Interviewer: The target is an S-layer homology domain-containing protein from Paenibacillus aceti, and the binder is a nanobody, numbered sequentially along its chain.

Target: MTREEMAVMLIRAYSLFIGEELNPAAATPFKDAGEIAPYARSFVDQAVDLGLLKGRGAVEFAPKSALTRAESAQVIVNLLGGLTH

Starting design: QVQLQESGGGLVQAGGSLRLSCAASGRTLSGYSRGWFRQAPGKEREFVAAILGINGDTYDADSVKGRFAISRDNAKNTVYLQMNSLKPEDTAVYYCAAGVGRSSFGNPNNIKYWGQGTQVTVSS

Here is the predicted structure of the unmutated complex.
Amino acid sequence: MTREEMAVMLIRAYSLFIGEELNPAAATPFKDAGEIAPYARSFVDQAVDLGLLKGRGAVEFAPKSALTRAESAQVIVNLLGGLTH
Amino acid sequence: QVQLQESGGGLVQAGGSLRLSCAASGRTLSGYSRGWFRQAPGKEREFVAAILGINGDTYDADSVKGRFAISRDNAKNTVYLQMNSLKPEDTAVYYCAAGVGRSSFGNPNNIKYWGQGTQVTVSS
Repeated sequence: MTREEMAVMLIRAYSLFIGEELNPAAATPFKDAGEIAPYARSFVDQAVDLGLLKGRGAVEFAPKSALTRAESAQVIVNLLGGLTH
Repeated sequence: QVQLQESGGGLVQAGGSLRLSCAASGRTLSGYSRGWFRQAPGKEREFVAAILGINGDTYDADSVKGRFAISRDNAKNTVYLQMNSLKPEDTAVYYCAAGVGRSSFGNPNNIKYWGQGTQVTVSS
């Protein structure tokens, strides 16, 4: 699963759980933003805005990269912690 | 229905400290980000600090950085604002707020729930 695909799934899960429409997030200023598929762009912006995903390094998102083991663990911990409390 | 209730405000000498609390009731705010705004007389409500509901990251306005610290107690559904090294320009009504994501705290119109406010007065 790529990071941009994960962003879509995380936002859909978050939205269903919280039961509200999400406002558009400000566009994130990643240098590789042009590599984000159009269907995923708003989801990536929202996932970063909520703290569900972070960039890689200072200026990149890496939308086509697979999640690392560390990233997957952190994503799951953040989602579970946020939605259960 | 959600209610946010601030407490801990009051009068304090410059250089002093206060801790504000914001308890949420009615329903849980799981997944919401929580924070504080303040409004001095004749000025617009301005952002002070926020804590993201998902990952606990915190953000502070430059004017309070190093002096104020936001924190939370999820078991009590309460957020706190520790205010140190207070200055007369910190005098304001402090409002707690709940919104979705960090960007909610960049525009007060995007805040979902507001508290009623607590007065903080810092005398010189």

How does the design sit?

Designer: The structures and binding effects here all come from computation, not measurement. CDR1 lies against the target's Tyr14, Ile18, Glu20 and the stretch from Gly82 to His85. CDR2 reaches target Tyr14, Gly51, Leu52, Lys54, Asn78 and Gly82, while CDR3 meets Tyr14, Glu20 and Asp49. This design is our first reference, the best so far against which a mutant is compared.

Interviewer: Take leucine 29 to phenylalanine in CDR1, where the leucine only grazes target His85. Is that beneficial, detrimental or neutral?

Designer: Neutral, by prediction, so the reference stays. The phenylalanine finds no lasting contact with the target, and its extra surface seems to go unused.

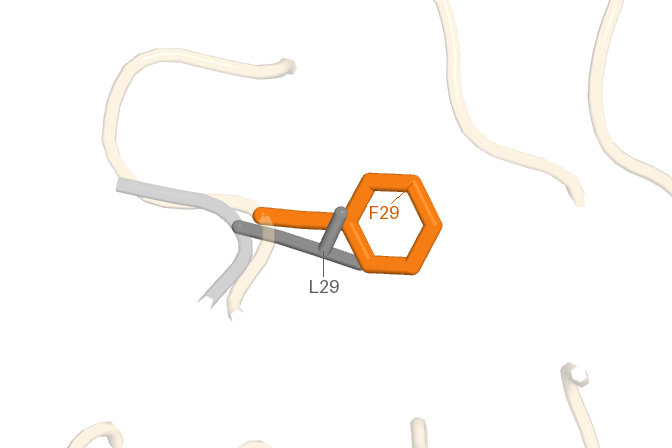
Leucine 29 to phenylalanine, with no target residue near enough to draw; close-ups show the old side chain in gray, the new one in orange and target residues in blue. Dashes in these pictures mark polar contacts in a single prediction; a bond that most other predictions lack is treated as absent in the text.

Interviewer: Arg27 in CDR1 forms a salt bridge with target Glu20. With arginine 27 to serine, is binding stronger or weaker?

Designer: Neither; it is predicted about equal, and we keep the arginine. Serine loses the bridge, while the binder's Lys112 now rests against Glu20. That glutamate has other partners, which may make this bridge dispensable.

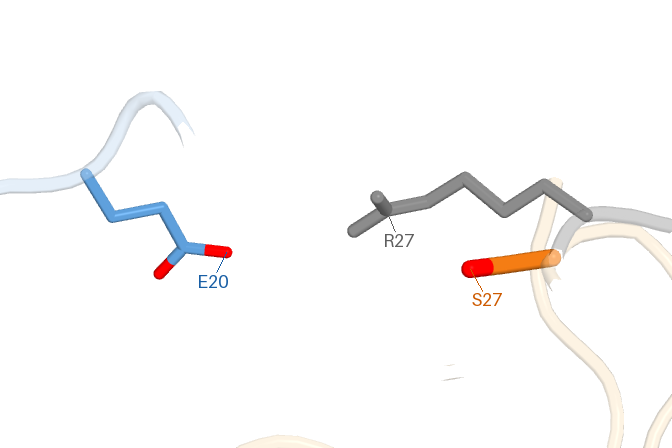
Arginine 27 to serine, with target Glu20.

Interviewer: Next come glycine 31 to leucine, asparagine 55 to isoleucine and serine 103 to lysine, together. Gly31's backbone hydrogen-bonds to target Tyr14 and Gly82, Asn55 bonds to Gly51's backbone and touches Asn78, and Ser103 bonds to Asp49. Will this mutant bind worse?

Designer: Yes, far worse in the prediction, and it is dropped. No reliable binding arrangement emerges. Small residues at hydrogen-bonding sites give way to bulkier ones in every CDR, but the blame cannot be assigned from this mutant alone.

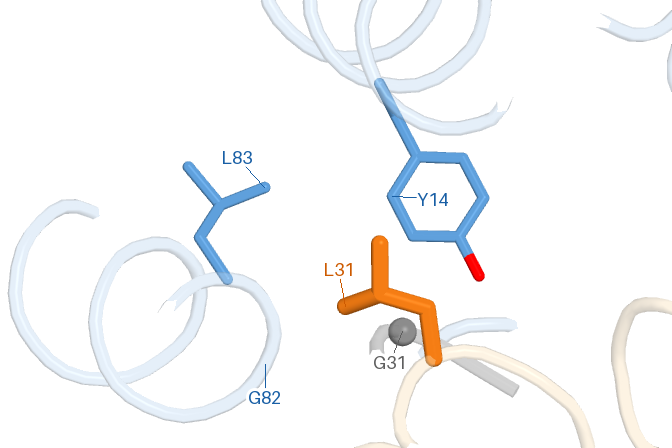
Glycine 31 to leucine, with target Tyr14, Gly82 and Leu83.

Interviewer: Now asparagine 55 to serine alone, at that CDR2 contact with target Gly51 and Asn78. Should we consider it a downgrade?

Designer: No, the predicted result is essentially a lateral move, so the reference holds. Serine still touches Gly51 without the hydrogen bond. The binder's Ile54 gains target Leu79, while Gly31 loses its bond to Gly82. The asparagine's bond appears to be optional.

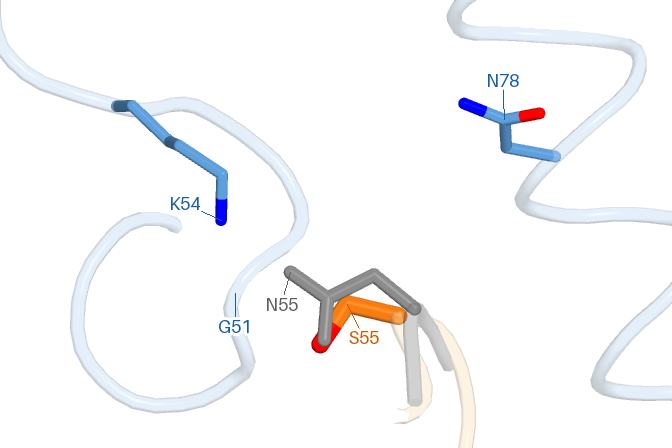
Asparagine 55 to serine, with target Gly51, Lys54 and Asn78.

Interviewer: Its neighbor Ile54 sits against target Tyr14, Leu52, Asn78 and Gly82. Is isoleucine 54 to glycine predicted to give the better binder?

Designer: No, a far worse one, with no dependable placement on the target. Isoleucine stays. Its branched hydrocarbon side chain probably plugs a largely nonpolar hollow between helices. Glycine would leave that empty and loosen the loop too.

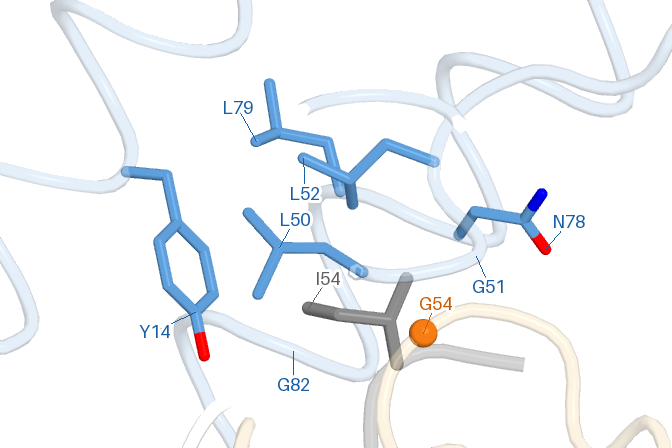
Isoleucine 54 to glycine, with target residues including Tyr14, Leu52, Asn78, Leu79 and Gly82.

Interviewer: In CDR3, Arg102 hydrogen-bonds to target Asp49, backbone to backbone. Which label fits arginine 102 to lysine: beneficial, detrimental or neutral?

Designer: Neutral is the prediction, and it is not adopted. Lysine keeps both the backbone bond and the positive charge, which likely explains the tie. Elsewhere, the binder's Ser30 adds a bond to target Leu83's backbone.

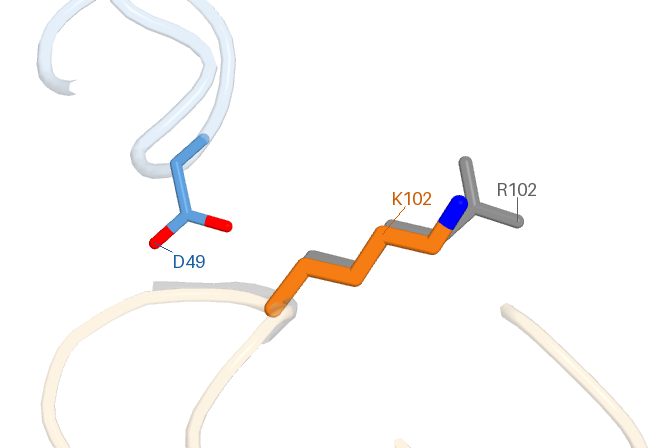
Arginine 102 to lysine, with target Asp49.

Interviewer: Val100, also in CDR3, leans on target Tyr14. Does valine 100 to leucine make binding stronger or weaker?

Designer: Stronger, as modelled, and this becomes the reference. The leucine now nestles against target Leu22, and the binder's Asn110 settles against Asn23. Leucine is longer and branches farther from the backbone, so it plausibly reaches nonpolar surface that valine cannot.

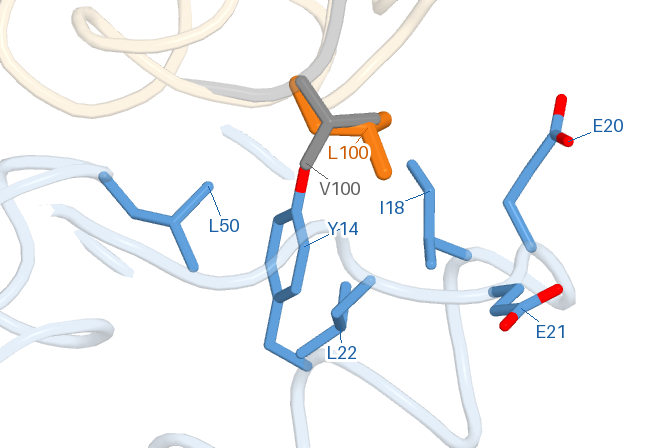
Valine 100 to leucine, with target residues including Tyr14, Ile18, Leu22 and Leu50.

Interviewer: Consider glycine 31 to leucine by itself, where the backbone bonds to target Tyr14 and Gly82. Is it going to bind worse?

Designer: No, it is expected to bind about equally, so glycine remains. Leucine keeps the Tyr14 bond and trades the Gly82 bond for packing on Gly82 and Leu83, while nearby contacts reshuffle. This suggests that the earlier triple mutant's collapse involved its other substitutions, though the reference has changed since.

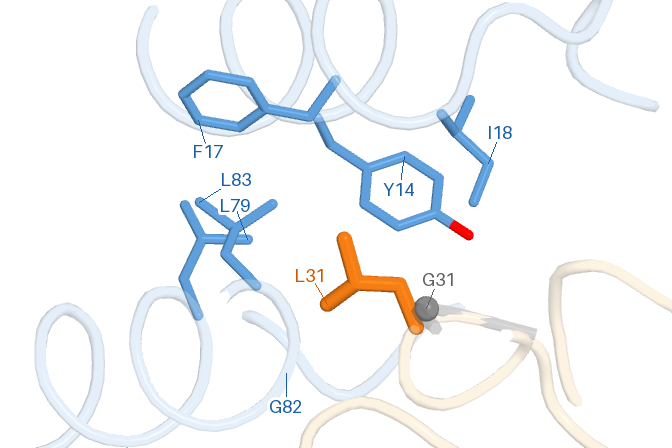
Glycine 31 to leucine, with target residues including Tyr14, Phe17, Gly82 and Leu83.

Interviewer: Ser104 in CDR3 just brushes target Asn23. Would serine 104 to phenylalanine be a downgrade?

Designer: Yes, a predicted downgrade, and we leave it behind. The ring finds no stable partner. Arg102 gains contact with target Asp49, but Asn110 loses its backbone bond to Asn23, and contacts with Gly51 and His85 slip. A bulky ring may be awkward beside this polar loop.

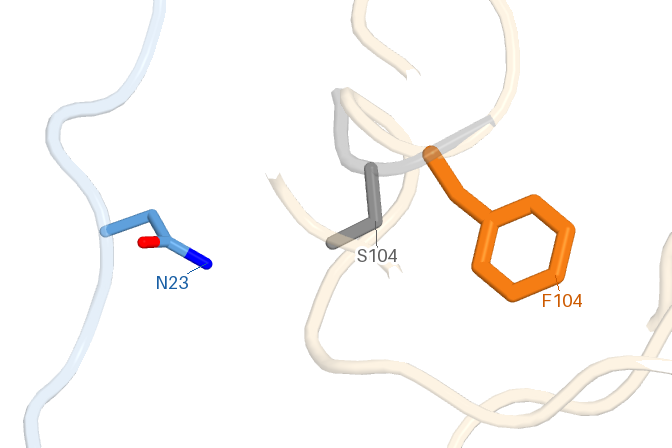
Serine 104 to phenylalanine, with target Asn23.

Interviewer: Now arginine 27 to leucine, threonine 28 to histidine and arginine 102 to valine. The old residues respectively bridge to target Glu20, skim His85 and bond to Asp49's backbone. Is this predicted to be the better binder?

Designer: No, it is predicted worse and set aside. Leu27 and His28 make no persistent contact, and Ser30 comes away from target Leu83, although Val102 keeps the backbone bond. Removing two positive charges near an acidic surface could matter, but the substitutions are not separated here.

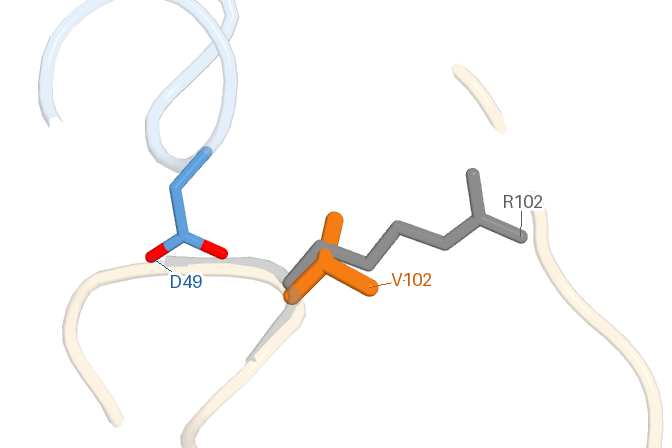
Arginine 102 to valine, with target Asp49.

Interviewer: Ser30 in CDR1 touches target Leu83 and hydrogen-bonds to His85's backbone. Is serine 30 to glycine beneficial, detrimental or neutral?

Designer: Beneficial, according to the prediction, making it the new reference. Glycine only lightly touches target Phe17, Ile18, Gly82, Leu83 and His85. At Glu20, Arg27's salt bridge goes and Lys112 packs in. Those contacts hardly explain the gain; perhaps having no side chain lets the loop settle more comfortably.

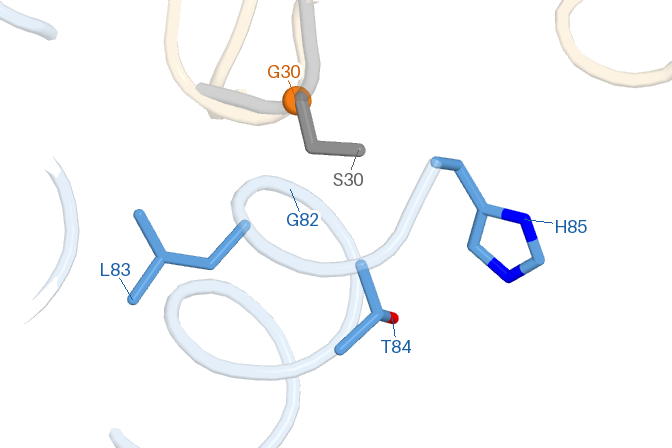
Serine 30 to glycine, with target Gly82, Leu83, Thr84 and His85.

Interviewer: Ser33, further along CDR1, has no regular contact with the target. Is binding stronger or weaker with serine 33 to asparagine?

Designer: Weaker, as computed, so serine stays. Asparagine makes no regular contact either. Ile54 and Asn55 lose hold of target Gly51, despite gains at Ile18, Glu20 and Asp49. The effect looks indirect, possibly through a shift in the neighboring loops.

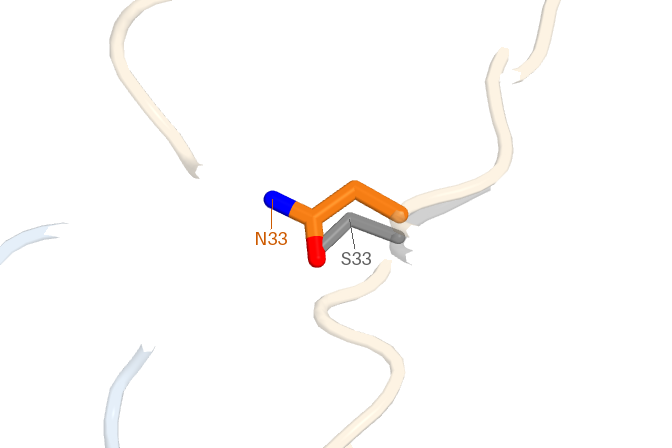
Serine 33 to asparagine, with no target residue close enough to show.

Interviewer: Next are leucine 52 to glycine, aspartate 57 to serine and asparagine 110 to leucine. The binder's Leu52 grazes target Asp49 through Gly51, Asp57 forms a salt bridge with Lys54, and Asn110 touches Asn23 and bonds to it through the backbone. Will this one bind worse?

Designer: No, it is predicted better, and all three substitutions enter the reference. Gly52 and Ser57 have no steady contacts, while Leu110 lies against target Asn23 and Pro24. Ile54 gains Leu79, and Leu100 gains Ile18 and a backbone bond to Tyr14. Added nonpolar packing may outweigh the lost salt bridge and Asn55's lost bond to Gly51, but no single substitution can claim the credit.

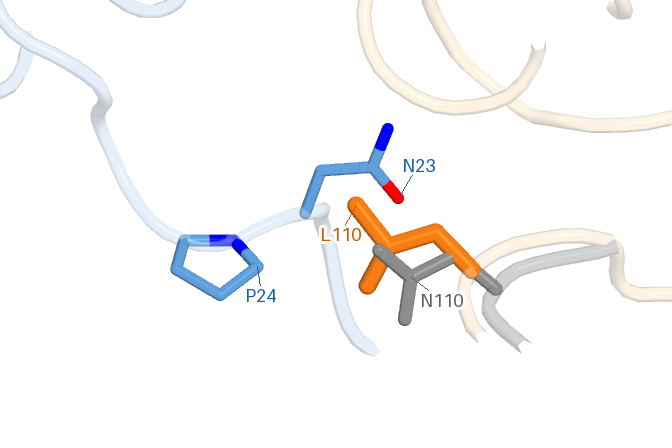
Asparagine 110 to leucine, with target Asn23 and Pro24.

Interviewer: Within CDR3, take leucine 100 to asparagine, leucine 110 to arginine and tyrosine 113 to alanine. Leu100 packs against target Ile18 and Leu22, Leu110 against Asn23 and Pro24, and Tyr113 hydrogen-bonds to Glu20. Is this a downgrade?

Designer: Yes, a large predicted downgrade, so the reference stands. Asn100 bonds to Tyr14 and still touches Leu22, Arg110 bonds to Pro24's backbone, and Ala113 loses Glu20. Tyr32 and Ile54 also shed packing. The polar contacts apparently cannot repay the combined loss of nonpolar surface and the tyrosine's bond.

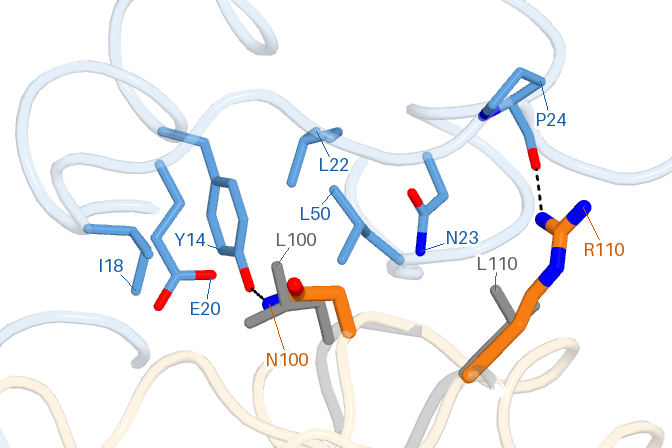
Leucine 100 to asparagine and leucine 110 to arginine, with target residues including Tyr14, Ile18, Leu22, Asn23 and Pro24.

Interviewer: What about glycine 30 to aspartate, glycine 53 to histidine and leucine 100 to methionine? Both glycines lightly touch the target around Gly82, and Leu100 sits against Ile18 and Leu22. Is this predicted to be the better binder?

Designer: No, it is predicted far worse and discarded. The complex has no trustworthy model. Side chains in place of the glycines might crowd the target helix or strain the loops, though methionine could also contribute.

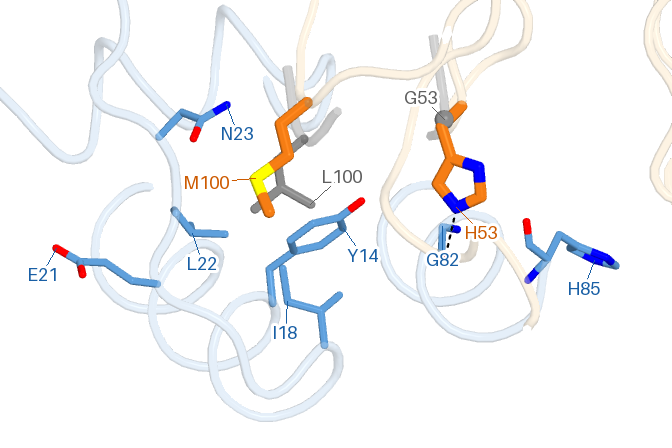
Leucine 100 to methionine and glycine 53 to histidine, with target residues including Tyr14, Ile18, Leu22 and Gly82.

Interviewer: Then glycine 30 to alanine, glycine 31 to asparagine and serine 103 to arginine. Gly30 skims target Ile18 and Gly82, Gly31's backbone bonds to Tyr14 and Gly82, and Ser103 bonds to Asn23 and Asp49. Beneficial, detrimental or neutral?

Designer: Strongly detrimental in the prediction, with no convincing bound arrangement, so none is kept. Both mutants with a long, positive side chain at 103 fare badly despite the nearby aspartate. Space there may be tight, but that position is never changed alone.

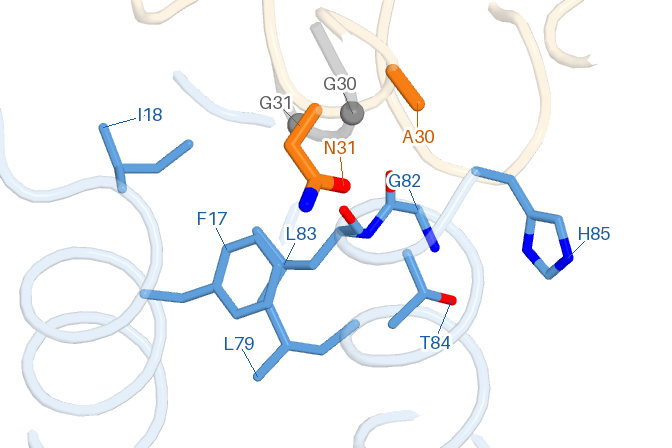
Glycine 31 to asparagine and glycine 30 to alanine, laid onto the reference's pose, with target residues including Phe17, Ile18, Gly82 and Leu83.

Interviewer: Tyr32 in CDR1 lies against target Ile18 and Glu20 and hydrogen-bonds to the glutamate. Does tyrosine 32 to phenylalanine bind more strongly or more weakly?

Designer: More weakly, the prediction says, and tyrosine is retained. The ring still packs, but without its hydroxyl the bond is gone. Ile54, Leu100 and Leu110 each lose some packing too, so that bond may help seat the whole binder.

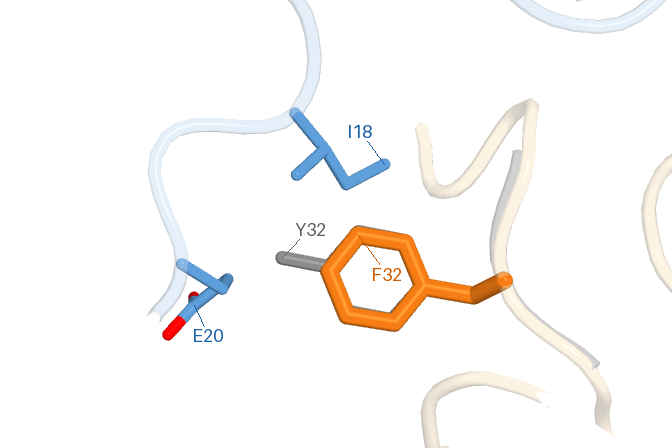
Tyrosine 32 to phenylalanine, with target Ile18 and Glu20.

Interviewer: Leu100 touches target Ile18 and Leu22, with its backbone bonded to Tyr14. Is leucine 100 to isoleucine going to bind worse?

Designer: Yes, worse as modelled, so leucine stays. Isoleucine keeps Leu22 and makes a backbone bond to Asn23, but loses Ile18 and the Tyr14 bond. Ser103's bond to Asn23 and Leu110's contact with Pro24 also go. Like valine, isoleucine branches right beside the backbone, a shape that seems less suited here.

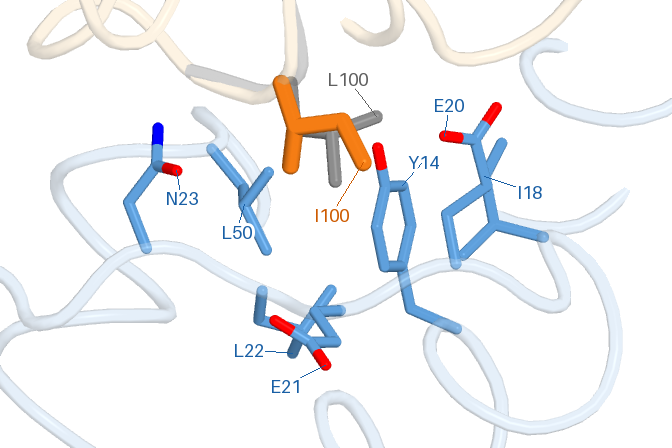
Leucine 100 to isoleucine, with target residues including Tyr14, Ile18, Leu22 and Asn23.

Interviewer: Which design is best overall?

Designer: The one combining serine 30 to glycine, leucine 52 to glycine, aspartate 57 to serine, valine 100 to leucine and asparagine 110 to leucine. It is predicted to bind far better than the start, with a confidently modelled interface.

Final design: QVQLQESGGGLVQAGGSLRLSCAASGRTLGGYSRGWFRQAPGKEREFVAAIGGINGSTYDADSVKGRFAISRDNAKNTVYLQMNSLKPEDTAVYYCAAGLGRSSFGNPNLIKYWGQGTQVTVSS

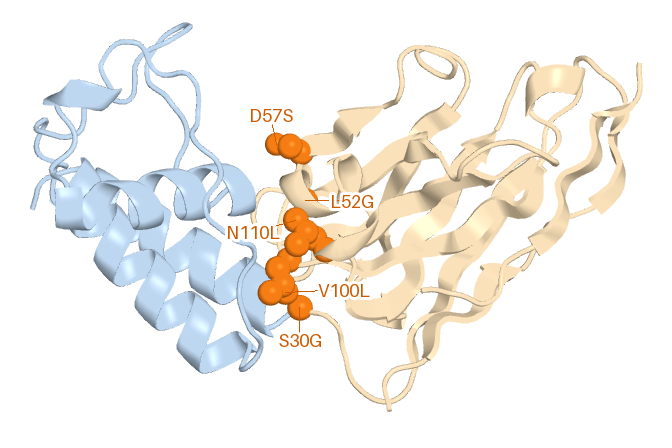
The whole final complex, with the target in pale blue, the binder in pale orange and side chains that differ from the start as orange spheres.

Interviewer: So what does this target want from a binder?

Designer: The predictions favor well-shaped nonpolar anchors: Ile54 among the target's Tyr14, Leu52 and Leu79, and Leu100 against its Ile18 and Leu22. They favor Tyr32, with a hydroxyl for target Glu20, and glycine over serine at binder position 30. Leu110 on target Pro24, Ser103 bonding to Asn23 and Asp49, and Tyr113 bonding to Glu20 also belong to the best design, though their support comes only from combined substitutions. The salt bridges from binder positions 27 and 57 look expendable.

The predictions argue against removing the side chain at 54, branching next to the backbone at 100, and introducing phenylalanine at 104 or asparagine at 33. More tentatively, they discourage long, charged residues at 103, added bulk at 30 and 53, and polar replacements for the CDR3 leucines.